# Fitting a minibinder to a pentapeptide repeat protein

The binder covers a patch of strands and loops where hydrophobic side chains lie among charged ones. This surface belongs to a pentapeptide repeat-containing protein from Bacteroidota, and its partner is a helical minibinder of 64 residues. All structures and outcomes here are computed predictions, not measurements.

Target sequence: MKKLIIDQNFKGENYTTTRLPRAEYENCIFESCDFSEGYLDNQIFLECEFMDCNLSNANIVNTTFKEVKFSHCKLMGLAFNTCHSFLMDLFFYNCNLSFAIFTDLKLTGQQFMSCKLNEAEFSNTDLSKAKFDECDLERAIFGRSNLQKTDFSTAINFSIDPENNSINGAIFTKDNLTGLLQKHKLKILK

Starting binder: MTILEIDLYVDGAKDELSPEDLEEVMDKANEIYKDKPERRGRFSEEEVEIIKELVEKYREEKGR

Predicted starting complex, target first:
């Protein structure tokens, strides 16, 4: 029998060694909680918000995220590819997603706003129509990915091989277009 | 119906559909859901009917 927890606020809790009870959390708010290197596997989060939380390197295997917002969170190393993926619905605002893994996911239209995505893994990922708004993509990995109509116009530090990804209709600026040619180490005069 | 309820509905039919038909149902549900980014984790009754009709169509085509 799955425990159901509705409309609860968790503030300043430490779950690095104590497990958040396995449950379906609906319309819950987690504020300033520490889940780092802890266990969030096999959870269901519906219409939840995580604000100012640290989830870095937490186990999220088989966890359901449906209409979940992360704002000002540390989400380093999270393996979203191990989550329950059907109708996964995520929103990221001002998060550190360095080393996060999105491999093999369908993230059509996904928005990342003001996120640090250094060394994030997007191999074999459908990011068509996604937007990396004011995101730092230094050393982020894109391979065999659908980037059609993806908006990179405010993204920085990306390196994307156009021969290994689908980029038809993707949006760049003149200043960051060189991110498609990084492997050639071109000398570009301004 | 919430997106969790739709997820459970589709999962309940997974053994009655071919892998290809299940993927098409899941892709259609995903498309319907993403089409309205202001959505609050719900499908309208019209949208639910579209998904249910598709599942039933493919269930009948597989002979179940």
């Amino acid at each position: 029998m799955k425990k159901l927890i509705i409309d609860q606020n968790f503030k300043g809790e430490n779950y690095t060694t104590t497990r958040l009870p396995r449950a379906e959390y609906e319309n819950c708010i987690f504020e300033s909680c520490d889940f780092s290197e802890g266990y969030l596997d096999n959870q269901i989060f519906l219409e939840c918000e995580f604000m100012d939380c640290n989830l870095s390197n937490a186990n999220i295997v088989n966890t359901t995220f449906k209409e979940v917002k992360f704002s000002h969170c540390k989400l380093m190393g999270l393996a979203f590819n191990t989550c329950h993926s059907f109708l996964m619905d995520l929103f990221f605002y001002n998060c550190n997603l360095s080393f996060a893994i999105f491999t093999d996911l369908k993230l059509t239209g996904q928005q990342f706003m003001s996120c640090k995505l250094n060394e994030a893994e997007f191999s074999n990922t459908d990011l068509s129509k996604a937007k990396f708004d004011e995101c730092d993509l230094e050393r982020a990995i894109f391979g065999r990915s659908n980037l059609q109509k993806t908006d990179f116009s405010t993204a920085i530090n990306f390196s994307i091989d156009p021969e290994n990804n689908s980029i038809n209709g993707a949006i760049f600026t003149k200043d960051n277009l060189t991110g498609l040619l990084q492997k050639h180490k071109l000398k570009i005069l301004k | 119906m919430t997106i969790l309820e739709i997820d459970l509905y589709v999962d309940g039919a997974k053994d009655e559909l071919s892998p290809e038909d299940l993927e098409e149902v899941m892709d259609k549900a995903n498309e319907i859901y993403k089409d309205k980014p202001e959505r609050r984790g719900r499908f309208s009754e019209e949208e639910v009917e579209i998904i249910k009709e598709l599942v039933e169509k493919y269930r009948e085509e597989k002979g179940r």

Each variant makes substitutions in the best binder so far, the parent, and is compared with it.

## 1. A29I, R40E, F43Y

Could A29I, R40E and F43Y weaken the interaction?

Result: Yes, they are predicted to weaken it greatly. In the parent, Ala29 in helix 2 rests against target Phe86, loop residue Phe43 meets target Leu87, and Arg40 grazes target Glu47 and Glu67. The variant has no reliable pose. Isoleucine may crowd Phe86, or the new glutamate may repel its acidic neighbours.

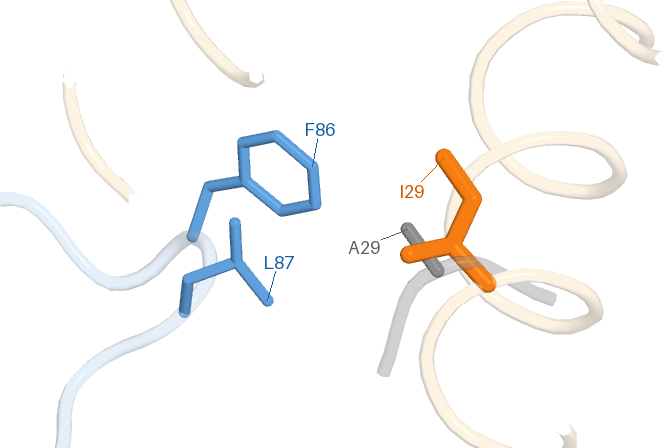
A29I overlaid on the parent's pose near target Phe86 and Leu87, with the old side chain gray, the new orange and target residues blue. Throughout, dashed lines are the polar contacts of just the one model drawn; only those that persist from model to model count as bonds in the text.

## 2. L4D, K34M

With L4D and K34M, is the binder better, worse or equivalent?

Result: Worse, by prediction, and its placement is uncertain. The parent's Leu4, in helix 1, lies against target Lys66, while its Lys34, in helix 2, hardly reaches the target. Aspartate may be a poor replacement for leucine along lysine's hydrocarbon stem.

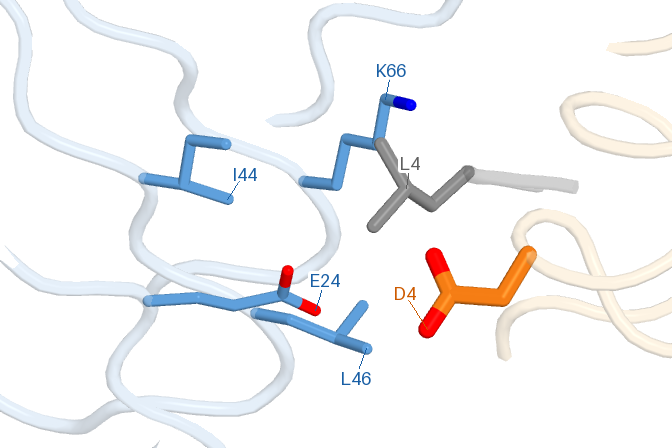
L4D beside target Glu24, Ile44, Leu46 and Lys66.

## 3. D7H, V10L

How does the D7H, V10L variant bind compared with the parent?

Result: It is predicted to bind far more weakly, with no dependable pose. Binder Asp7, in helix 1, forms a salt bridge with target Lys66 and a hydrogen bond to target His84. Histidine removes the negative charge, and leucine may be too large where binder Val10 meets target Phe86.

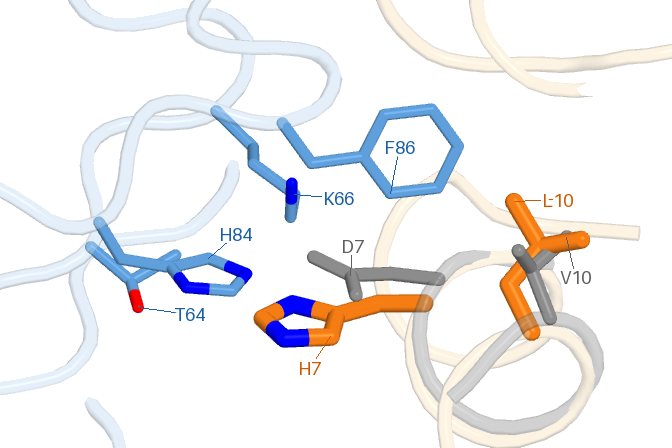
D7H and V10L overlaid near target Lys66, His84 and Phe86.

## 4. L4Q, D7T

Can the L4Q, D7T variant out-bind the parent?

Result: No, it is predicted to fall short. Both original residues touch target Lys66, but the new contacts are unresolved. Threonine cannot form the salt bridge and glutamine is more polar than leucine, so either could contribute.

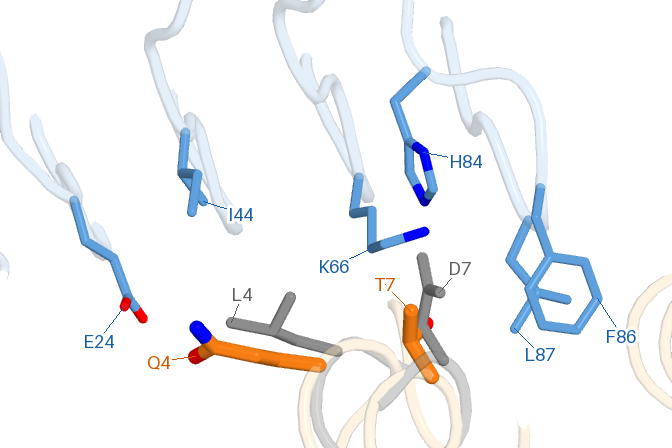
L4Q and D7T overlaid near target Ile44, Lys66 and His84.

## 5. N30M, G41T

Is the N30M, G41T variant a weaker or stronger partner?

Result: Much weaker, the prediction suggests, with no settled placement. Binder Asn30, in helix 2, only brushes target Leu87, while binder Gly41 makes a backbone hydrogen bond to target Glu67. Branched threonine might distort the loop that supplies this bond.

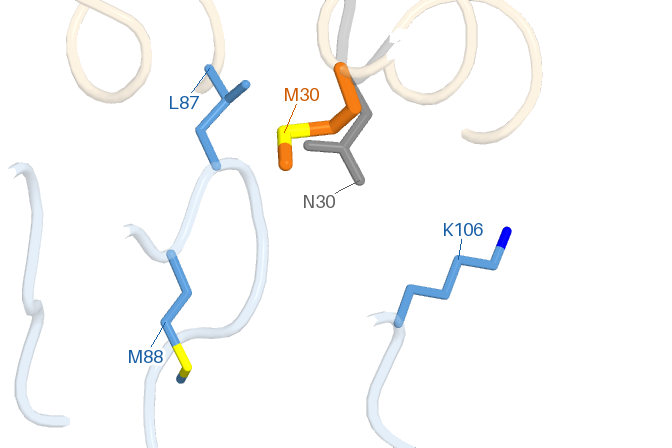
N30M overlaid near target Leu87, Met88 and Lys106.

## 6. D7Q, Y33K, R40Y

How would you describe the impact of D7Q, Y33K and R40Y?

Result: Strongly negative, as computed. Glutamine gives up the charge that pairs with target Lys66, and lysine removes binder Tyr33, which hydrogen-bonds to target Asp89 from helix 2. These losses seem more serious than that of the binder's peripheral Arg40, although no trustworthy pose confirms this.

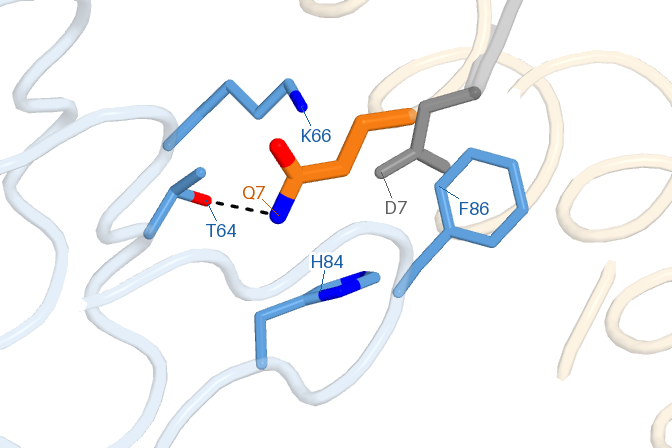
D7Q beside target Lys66, His84 and Phe86.

## 7. D11M, G41N

Could D11M and G41N weaken the interaction?

Result: Unlikely; they are expected to strengthen it. Binder Asp11, in helix 1, has no lasting contact, whereas methionine lies against target His84 and Phe86, plausibly because a flexible nonpolar chain suits those rings. Binder Asn41 keeps the backbone bond to target Glu67 and adds a hydrogen bond to target Glu47. Either may help, and both carry forward.

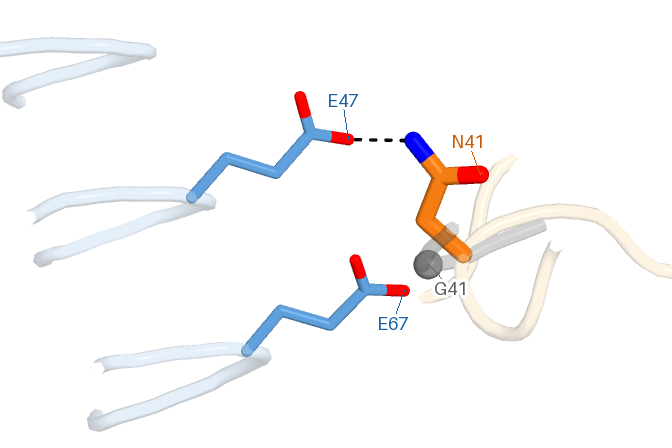
G41N beside target Glu47 and Glu67.

## 8. I6M, L8R, N41G

Do I6M, L8R and N41G make a better, worse or equivalent binder?

Result: A better one, as modelled. In helix 1, Met6 settles against target Leu87, which isoleucine only skims, and Arg8 forms a salt bridge with target Glu24 where leucine has no steady partner. These gains apparently outweigh any cost of restoring Gly41, which gives up target Glu47. This variant becomes the parent.

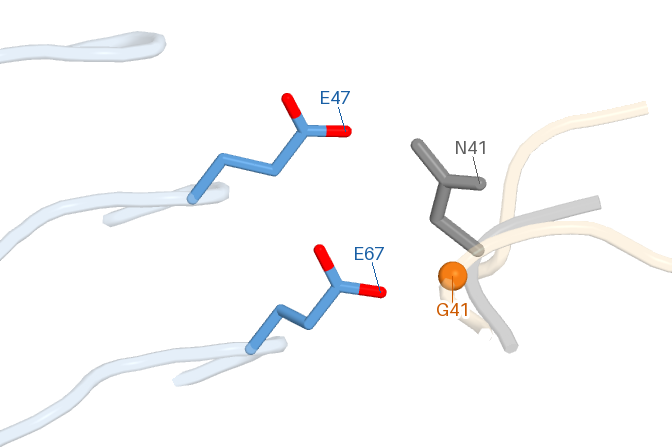
N41G beside target Glu47 and Glu67.

## 9. I3R, M11L

How does the I3R, M11L variant bind relative to the parent?

Result: Far more weakly, by prediction, and it cannot be placed reliably. Binder Ile3, in helix 1, contacts target Lys66 and Leu87, so arginine may bring like charges together. Branched leucine may also fit target His84 and Phe86 less well than methionine.

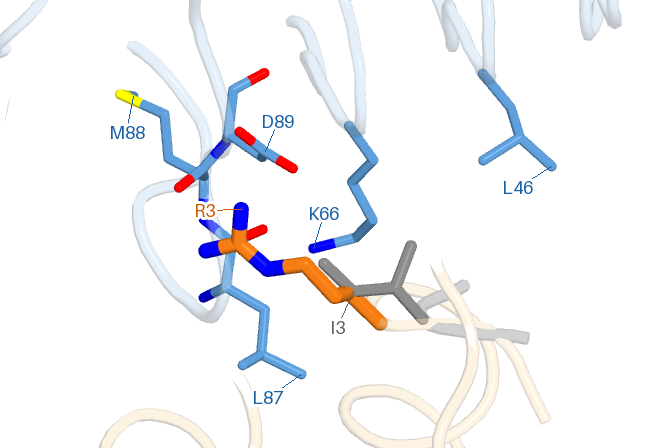
I3R overlaid near target Lys66, Leu87 and Asp89.

## 10. M6L, D7M

Can the M6L, D7M variant out-bind the parent?

Result: No, its predicted binding falls far short, with no clear pose. Methionine cannot reproduce binder Asp7's polar bonds to target Lys66 and His84. That seems the likelier cause, though leucine could also disturb the contact between binder position 6 and target Leu87.

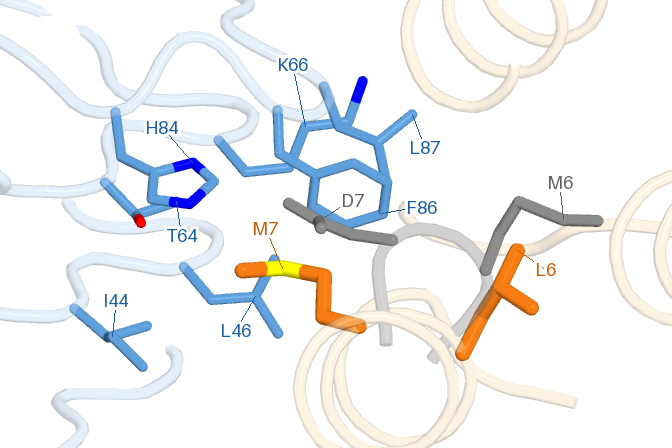
M6L and D7M beside target Lys66, His84, Phe86 and Leu87.

## 11. I3K, Y33F

Is the I3K, Y33F variant a weaker or stronger partner?

Result: Much weaker, as computed, and its contacts are uncertain. Position 3 again brings a positive charge toward target Lys66, while phenylalanine lacks the hydroxyl for bonding to target Asp89. Either could explain the decline.

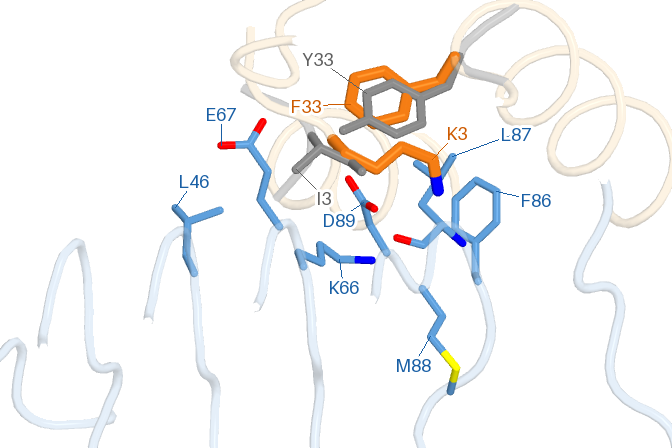
I3K and Y33F overlaid near target Lys66, Leu87 and Asp89.

## 12. D7H, N30M

What impact do D7H and N30M have on binding?

Result: A strongly negative one is predicted. The binder shifts, bringing its His7 against target Phe99 and its Met30 against target Ile101. Position 7's bonds to target Lys66 and His84 disappear, as do binder Leu4's contacts with target Leu46 and Lys66. Asp7 may therefore help hold the binder in register.

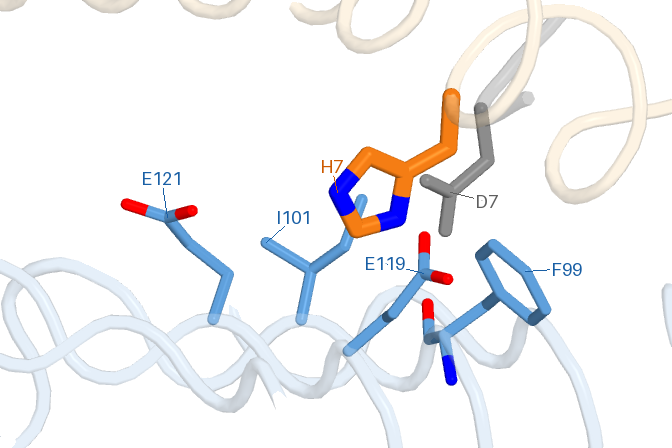
D7H near target Phe99 and Ile101, with the parent laid onto the variant's pose.

## 13. K34F, F43Y

Could K34F and F43Y weaken the interaction?

Result: Unlikely; they are predicted to strengthen it, and both carry forward. Binder Phe34 presses against target Leu87 and Asp89, replacing a loosely engaged lysine, although binder Glu23 loses its salt bridge with target Lys106. Binder Tyr43 keeps the Leu87 contact. The added packing is a plausible cause, but neither substitution is tested alone.

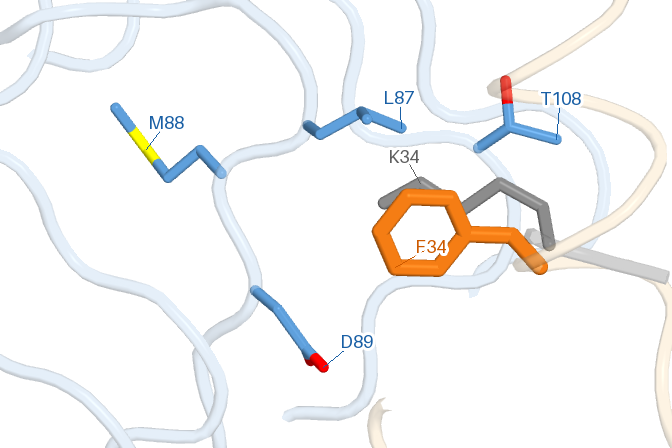
K34F beside target Leu87, Asp89 and Thr108.

## 14. L4Y, N30E

With L4Y and N30E, is the binder better, worse or equivalent?

Result: Better, by prediction, making this the new parent. Binder Tyr4 covers the same target residues as leucine: Glu24, Ile44, Leu46 and Lys66. Binder Glu30, longer than asparagine, lies against target Phe86, Leu87 and Lys106 and hydrogen-bonds to the Leu87 backbone. Its reach and charge probably suit this loop. Elsewhere, binder Phe34 and Arg39 engage target Thr108, while binder Arg8 loses its salt bridge.

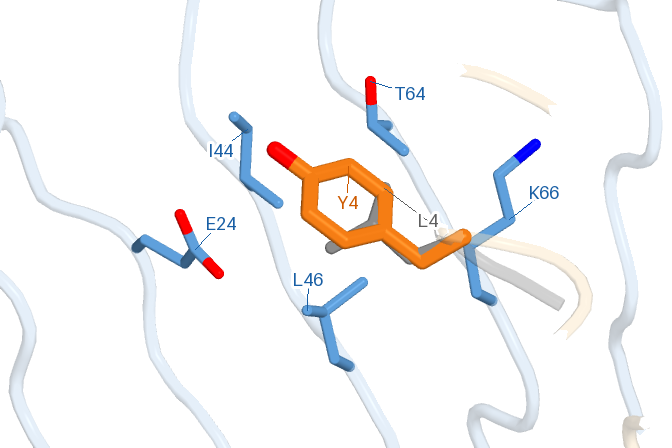
L4Y beside target Glu24, Ile44, Leu46 and Lys66.

## 15. E30P, G41P

How does the E30P, G41P variant bind compared with the parent?

Result: Far more weakly, as modelled, with no convincing pose. Proline removes the glutamate that bonds to target Leu87 and may kink helix 2. At position 41, now only marginally touching target Glu67, it may restrict the binder's loop.

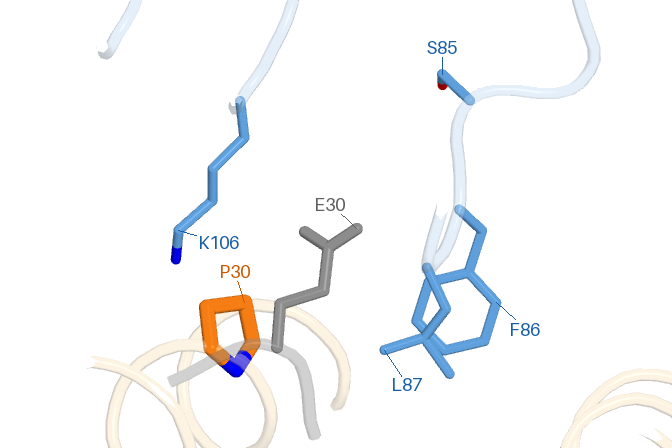
E30P overlaid near target Phe86, Leu87 and Lys106.

## 16. F34R, Y43F

Can the F34R, Y43F variant out-bind the parent?

Result: No, the prediction is roughly a tie, so the parent stays. Binder Arg34 still touches target Thr108 and trades contact with target Lys106 for a hydrogen bond to the target's Met88 backbone. Binder Phe43 still meets target Leu87. Salt bridges from binder Asp35 and Arg39 to target Lys129 and Asp89 vanish, suggesting that they are dispensable or compensated.

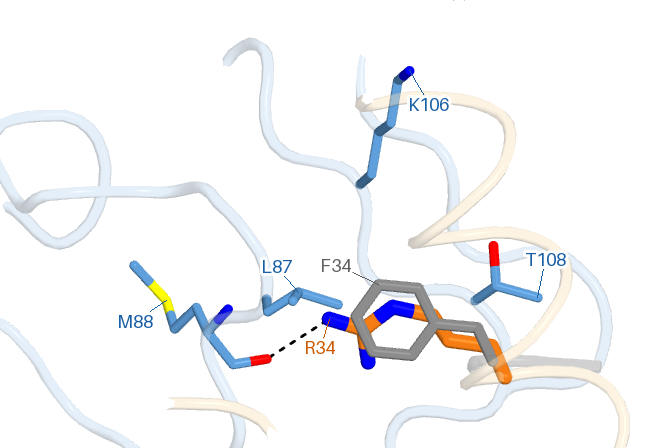
F34R beside target Met88, Lys106 and Thr108.

## 17. D7I, M11L

Is the D7I, M11L variant a weaker or stronger partner?

Result: Much weaker, the prediction indicates, and its position is unresolved. Isoleucine cannot supply aspartate's bonds to target Lys66 and His84, and leucine may again fit poorly where methionine meets target His84 and Phe86.

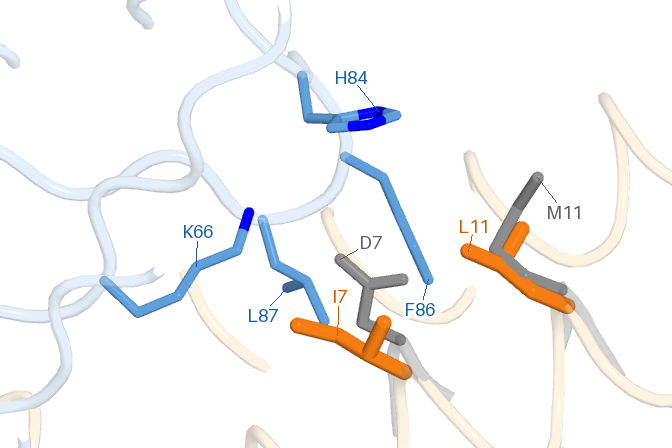
D7I and M11L beside target Lys66, His84 and Phe86.

## What this target wants

The best design is variant 14, predicted to bind far better than the start. It carries L4Y, I6M, L8R, D11M, N30E, K34F and F43Y.

Final binder: MTIYEMDRYVMGAKDELSPEDLEEVMDKAEEIYFDKPERRGRYSEEEVEIIKELVEKYREEKGR

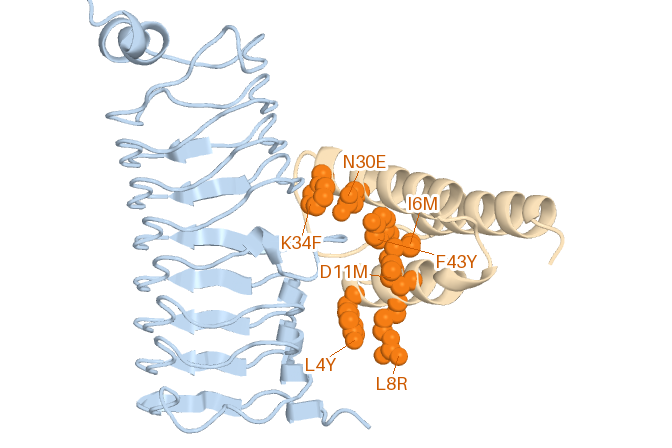
The final complex, with the target pale blue, the binder pale orange and side chains that differ from the start as orange spheres.

The predictions favor a largely nonpolar cradle for the target's Phe86 and Leu87. Binder Val10, Met11, Met26 and Ala29 surround the former, and binder Ile3, Met6, Tyr33 and Tyr43 the latter. Beside this cradle, binder Tyr4 covers the target's strands.

They also favor specific polar partners: binder Asp7 for target Lys66 and His84, binder Glu30 for the target's Leu87 backbone, and binder Tyr33 for target Asp89. Binder positions 34 and 43 appear more tolerant, accepting arginine and phenylalanine together.

Designs fare worse in these predictions when they replace Asp7 or Tyr33, put a positive charge at position 3 or leucine at 11, enlarge positions 10 or 29, put aspartate or glutamine at 4, or introduce prolines at 30 and 41. Because every variant combines substitutions, each preference for an individual position remains an inference.